The target is a CUB_2 domain-containing protein from Caenorhabditis tropicalis.

Target sequence: MIQRYLNNEKSTVCGSIIYVLVKRYPNEENVSNLIAQLRANHVFVYFIVHTVSSGGLYTQPLFDMSSRTNGFCIFMGTRNYWVVADDGIGVLYRPYQFLAENYVVSGQGRLEIPSFITPNPKSYSEQMLVVITVQDHAVDSNFKSLNYTIASIEGNYTFTGPDSEDGWPRFGSGIIAQPNLNGLVEYKMAIDFNYASSQQQVIEVRMHSNWYHDFIPFASN

Starting minibinder sequence: MKVIDFIKKVIKKFFSGEPDKILNLKVEPSKDVKKKVVFMLIESEDDSKNILIIIEGNEVKEIKRMG

A model of the two together, with the target as the first chain:
């Protein structure tokens, strides 16, 4: 179903955004051909997946399509829809992605994101969109906490979050932040994560601005 | 209503279980959205219950059922 709809709408759509609200889960696990199509056309795919399905078997194909197109897949219930309405649509008006990182972690630890330079002009401070997804499925009891810090390399700016208890479980599997960052400045990000078991978990980070630049590459296969 | 307000309402109606109510909304051109965006509202295996929205630049080009 989803593959057929995406194929029908892609004939002219290089660099576009597909944003999908999902209650009906796929019955097929294998989406490798569809992902190849999306990547060949540089199409960004975003999913907001309701944790209570109307049917279907698998959510992993949805995560895979977004993961491999530098998009995101957020699992949430009806009580948290305002997160998507207020914050998650930011990719539509800050569409220029300047960072996309995918990590496999377990237990308790710290990720050091490679440093990055903001794309906005020097002397401009702008509100960026930062999205962190904490699991590749609906949040379960393995997720305990995640905290992040974005700091300038010079050490004269720090942004931390999530604020208090605003991140989990209020946002489902996605944490959305909007830091004000100066243009053409080098920043680093650290993520302190805590999962209850040794089971592998997936953390993804996406950063977007309102300033046009050429696409960053999609990750290899 | 403006394109961005329409999108917020689409999300609200989908998650509140009332997605069909977006079919009658009137949306004015605006400069809110910079890229081509395809929204899909996937509720059912039956395509006639699923909704497609095409946004190009500053206006909603199409709101239709998929089936």

All structures and binding effects here are computed predictions that await experimental testing.

## Step 1: Met40Tyr and Glu45Lys

Together, Met40Tyr and Glu45Lys are predicted to stabilize the complex. Position 40 lies in a binder strand that pairs with a target strand. Tyrosine keeps that pairing, trades contact with target Tyr5 for Met1 and Ile2, and hydrogen-bonds to the Met1 backbone. Loop residue 45 loses its salt bridge to target Arg24 but still touches it, while binder Lys36 gains one to target Glu9. Neither mutation can be credited alone, and both enter the running best.

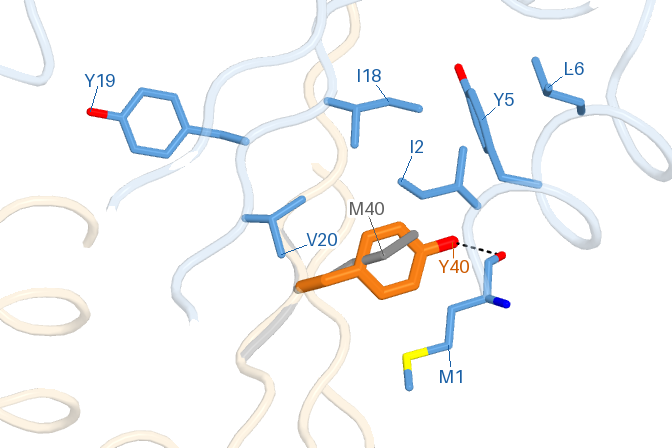
Met40Tyr near target Met1, Ile2, Tyr5 and Val20, with the old side chain gray, the new one orange and target residues blue. Here and below, any dashes link polar atoms that lie close in one sampled model; the text counts only contacts that most of the models share.

## Step 2: Leu41Ala

The Leu41Ala variant ranks far worse than the running best. Leucine reaches from the binder strand to target Leu21, which alanine hardly reaches. Binder Phe39 picks up Leu21 but loses target Leu92, suggesting that neighbors cannot fill the hydrophobic gap without cost.

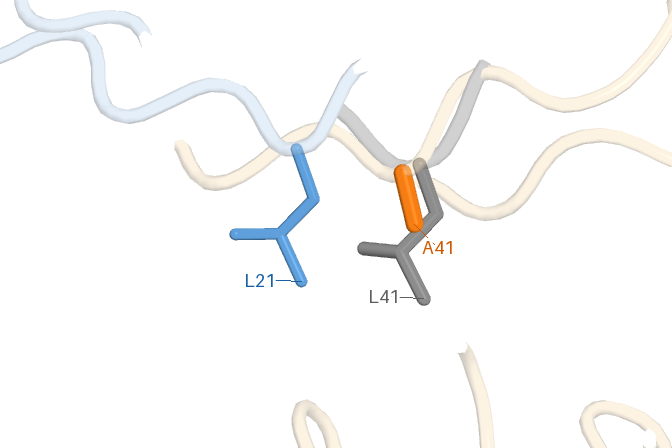
Leu41Ala beside target Leu21.

## Step 3: Ile7Ala

Ile7Ala, in the binder helix, is predicted to be strongly deleterious. Isoleucine spans target Ile89 and Leu92, whereas alanine touches only Ile89. The shorter side chain probably leaves this nonpolar helical surface poorly covered.

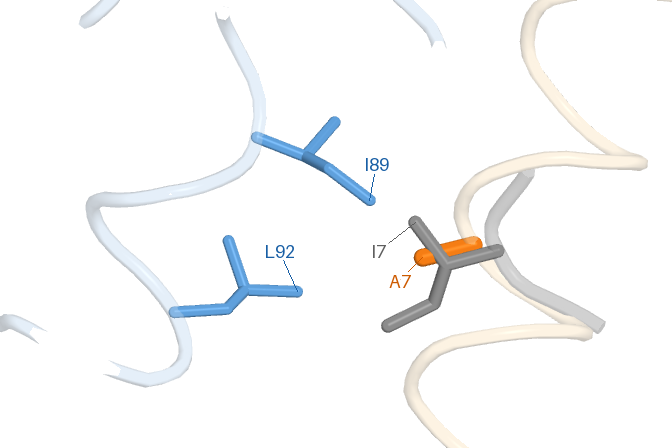
Ile7Ala opposite target Ile89 and Leu92.

## Step 4: Tyr40Phe

With Tyr40Phe, the design is expected to be a weaker binder. The ring keeps its nonpolar contacts and adds target Tyr5, but the hydrogen bond to the target Met1 backbone disappears. Because only the hydroxyl is removed, this comparison suggests that the bond is useful. Tyr40 stays.

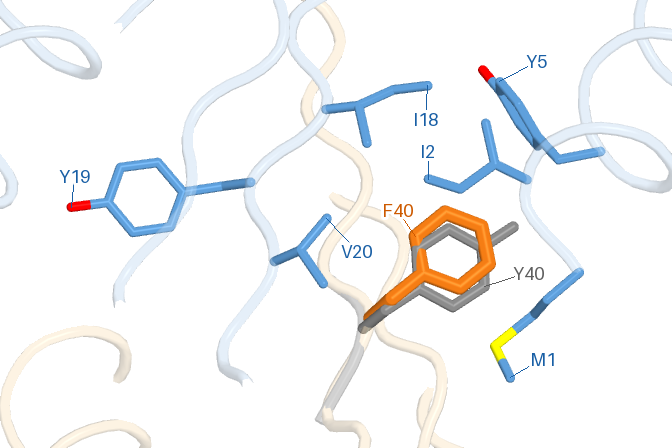
Tyr40Phe among target Met1, Ile2, Tyr5, Ile18 and Val20.

## Step 5: Val37Phe

Val37Phe is predicted to destabilize the complex greatly. This strand position retains target Ile17 and Leu92 and gains Tyr19, but binder Phe15 loses target Ile48, His50 and Met76. The bulky ring may wedge the helix out of its preferred position, so a local gain costs packing elsewhere.

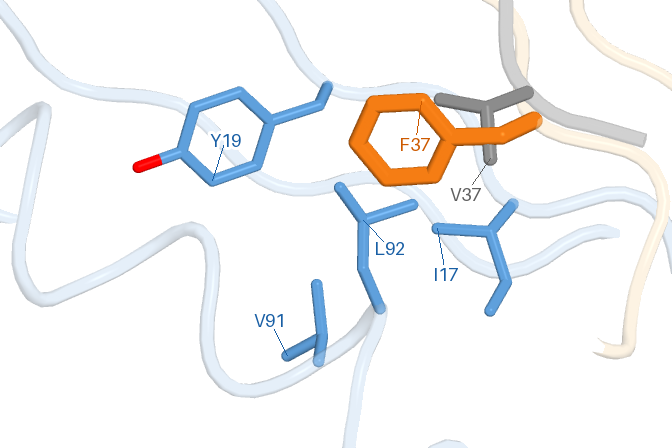
Val37Phe near target Ile17, Tyr19 and Leu92.

## Step 6: Ile42Met

Ile42Met ranks far below the running best. Backbone pairing survives, but the side chain moves from target Met1 and Arg24 to Val20 and Val22, and binder Tyr40 loses its hydrogen bond to Met1. Compact, beta-branched isoleucine may support the strand's end better than flexible methionine.

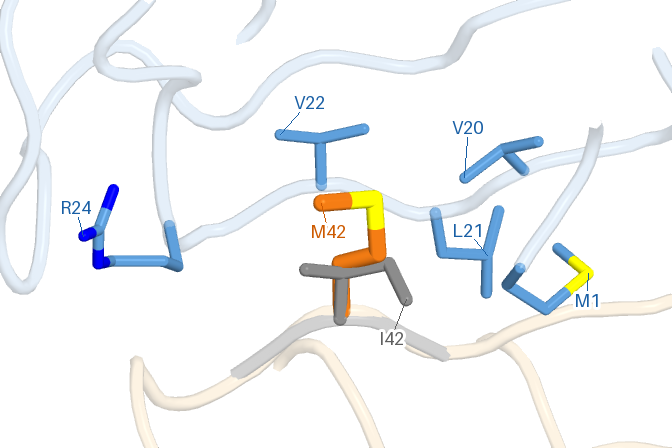
Ile42Met among target Met1, Val20, Val22 and Arg24.

## Step 7: Phe15Tyr and Lys35Phe

Combining Phe15Tyr and Lys35Phe is expected to give a much weaker binder. In the helix, Tyr15 hydrogen-bonds to the target Ile48 backbone but loses nonpolar contact with target Leu21, Ile48 and Met76. Loop residue 35 keeps the same partners. A hydroxyl that disturbs a hydrophobic pocket is a plausible cause, although the mutations are not tested separately.

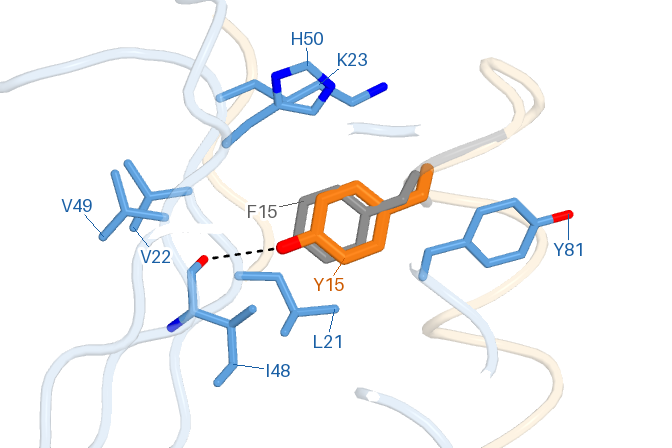
Phe15Tyr near target Leu21, Ile48, His50 and Tyr81.

## Step 8: Ile42Val and Glu43Leu

Ile42Val with Glu43Leu is predicted to be highly deleterious. The shorter valine no longer reaches target Met1, and leucine in the following loop loses target Lys23. Binder Phe14 also loses its backbone hydrogen bond to Lys23. Either mutation could loosen this end of the interface.

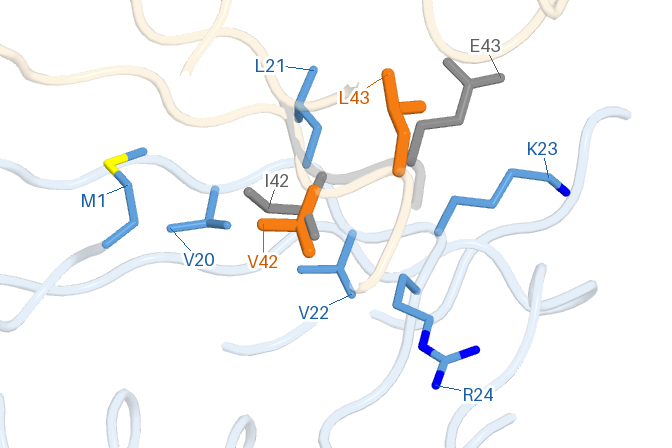
Ile42Val and Glu43Leu near target Met1, Lys23 and Arg24.

## Step 9: Phe39His

The design carrying Phe39His ranks far worse. Phenylalanine extends from the strand to target Tyr19 and Leu92, whereas histidine only grazes Tyr19. The binder shifts on the target, and its Ile11 and Phe15 lose target Leu21. A smaller, polar ring appears ill-suited to this hydrophobic site.

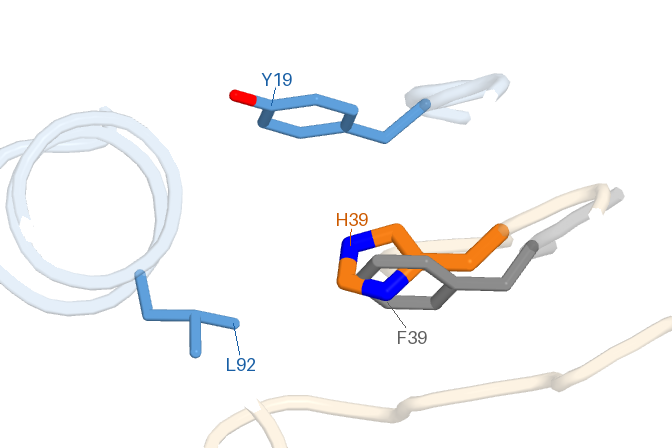
Phe39His beside target Tyr19 and Leu92.

## Step 10: Ile11Val and Phe39Trp

A large destabilization is predicted for Ile11Val plus Phe39Trp. In the helix, valine loses target Leu21 and touches Trp82 instead. Tryptophan abandons target Tyr19 and Leu92 for Tyr5 and Ile18, while binder Phe15 loses target Ile48 and Met76. The larger ring may not fit the original site, but its effect cannot be separated from that of valine.

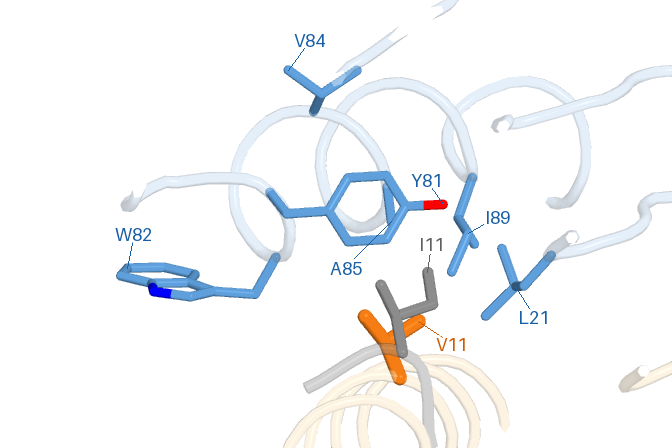
Ile11Val near target Leu21, Trp82 and Ala85.

## Step 11: Val38Trp

Val38Trp is predicted to be deleterious. Like valine, tryptophan contacts target Tyr5 and keeps the backbone bonds to target Ile17 and Tyr19. Its bulk gains no new partner and may disturb others, since binder Phe39 loses target Leu92 and binder Phe15 loses target Ile48.

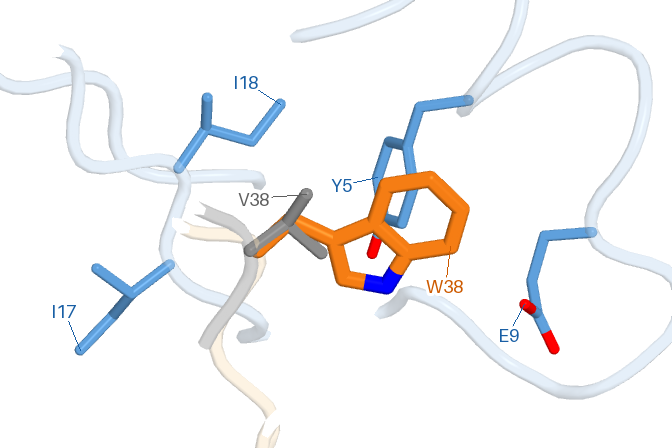
Val38Trp near target Tyr5, Glu9, Ile17 and Ile18.

## Step 12: Glu43Asp

Glu43Asp is predicted to be beneficial. The shorter loop residue keeps its negative charge and its backbone hydrogen bond to target Ser54, but loses contact with target Lys23. These contacts do not explain the gain. Asp43 joins Tyr40 and Lys45 in the running best.

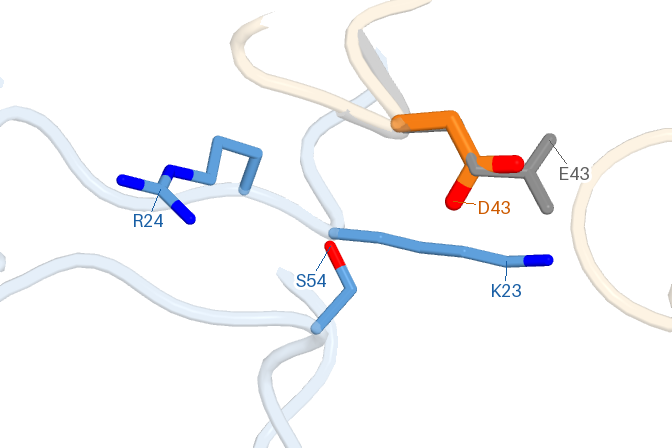
Glu43Asp near target Lys23, Arg24 and Ser54.

## Step 13: Lys8Glu and Ser44Gln

Lys8Glu and Ser44Gln together rank far worse than the new running best. In the helix, Lys8 lies against target Asp86 and Ile89. Glutamate puts a like charge beside Asp86, and binder Lys12 loses its salt bridge to that residue. Loop residue Gln44 gains contact with target Lys23 and a backbone hydrogen bond to Ser54. Charge repulsion is a likely cause, though a contribution from Gln44 cannot be excluded.

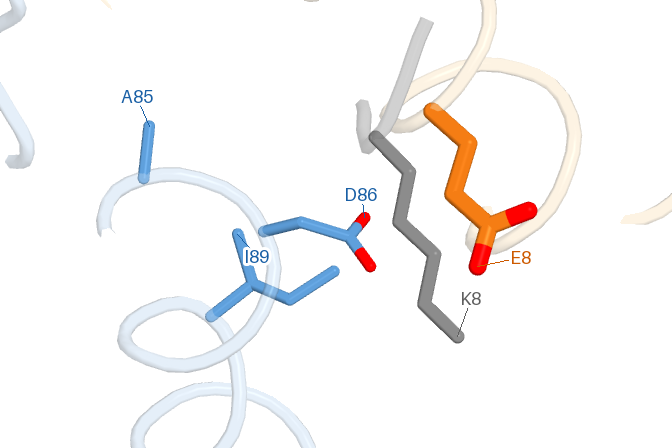
Lys8Glu opposite target Ala85, Asp86 and Ile89.

## Step 14: Lys8His

On its own, Lys8His is expected to yield a weaker binder. Histidine retains both target partners and hydrogen-bonds to Asp86, yet the salt bridge from binder Lys12 is again lost. A mostly neutral ring probably complements this acidic site less well than lysine does.

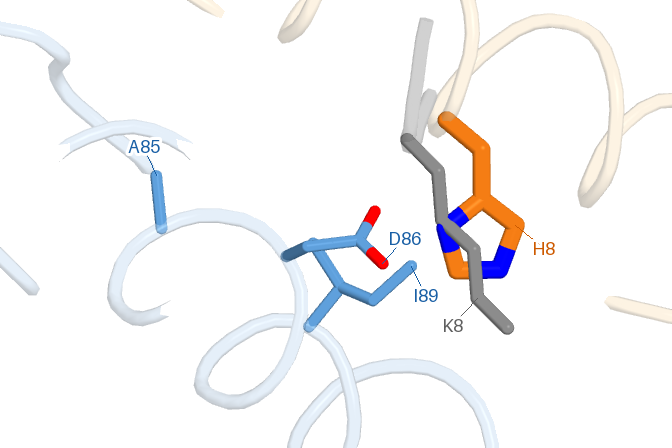
Lys8His beside target Ala85, Asp86 and Ile89.

## Step 15: Val10Ile

Val10Ile is predicted to destabilize the complex severely. This helix position only brushes target Leu21 as valine and has no stable target contact as isoleucine. Binder Ile4, Lys8 and Ser16 lose target Ile89, Asp86 and Tyr81, respectively. The effect is probably indirect, perhaps through altered seating of the helix.

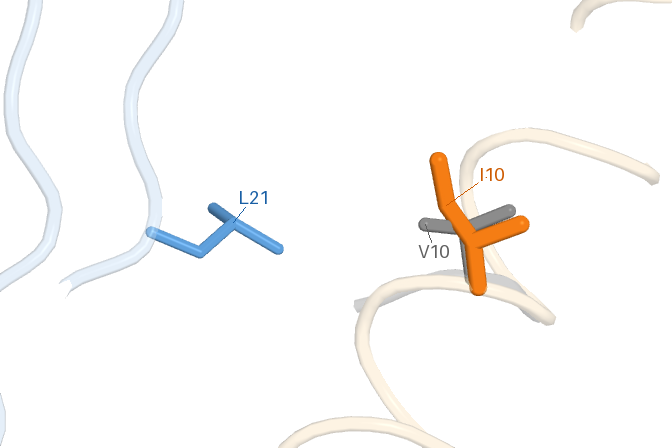
Val10Ile near target Leu21.

## Step 16: Lys8Ile and Leu41Met

Lys8Ile paired with Leu41Met ranks far worse. Isoleucine keeps target Ile89 but loses Asp86, while methionine still contacts target Leu21. The result fits a preference for positive charge at position 8, although altered packing at position 41 could also contribute.

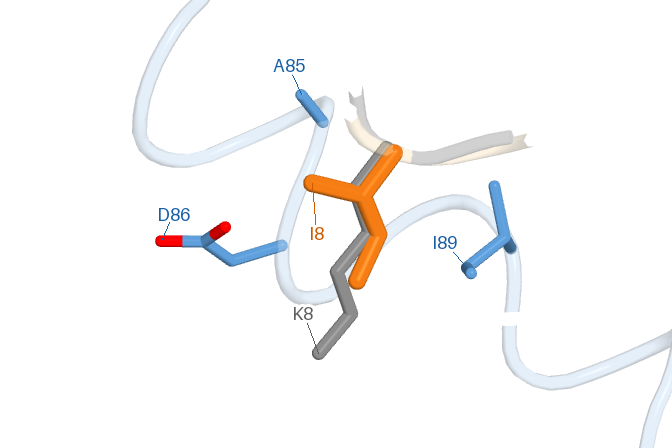
Lys8Ile near target Ala85, Asp86 and Ile89.

## What the predictions favor

The best design overall comes from step 12 and carries Met40Tyr, Glu43Asp and Glu45Lys. It ranks far better than the starting design, and its interface is predicted with confidence.

Final sequence: MKVIDFIKKVIKKFFSGEPDKILNLKVEPSKDVKKKVVFYLIDSKDDSKNILIIIEGNEVKEIKRMG

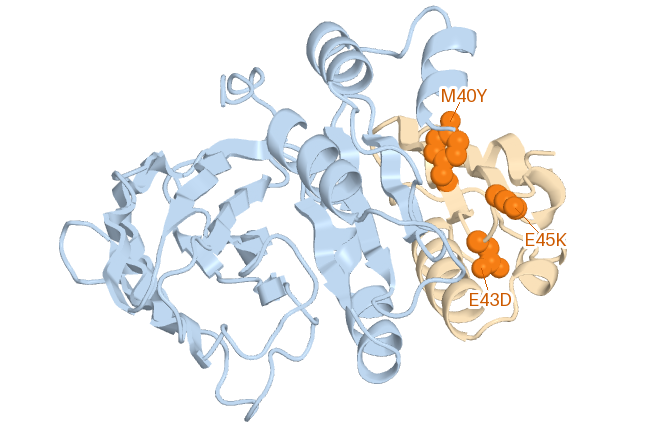
The final complex, with the target pale blue, the binder pale orange and side chains that differ from the start shown as orange spheres.

The predictions favor a binder strand, residues 36 to 42, paired with the target backbone from Ile17 to Arg24. Along it, they prefer compact valines at 37 and 38, phenylalanine at 39 against target Tyr19 and Leu92, and leucine at 41 against target Leu21. Position 40 suits tyrosine, whose hydroxyl reaches the target Met1 backbone, and position 42 suits isoleucine. In the following loop, aspartate is preferred to glutamate at 43.

The binder helix supplies a hydrophobic face, with Ile7 against target Ile89 and Leu92, Ile11 against target Leu21, and Phe15 among target Ile48, His50, Met76 and Tyr81. Lysines at 8 and 12 complement target Asp86, and valine is preferred to isoleucine at 10.

The predictions argue against trimming positions 7 or 41 to alanine, putting bulky rings at 37 or 38, making 39 polar, or removing the positive charge at 8. A new contact or hydrogen bond is not enough if it disturbs packing elsewhere in the interface.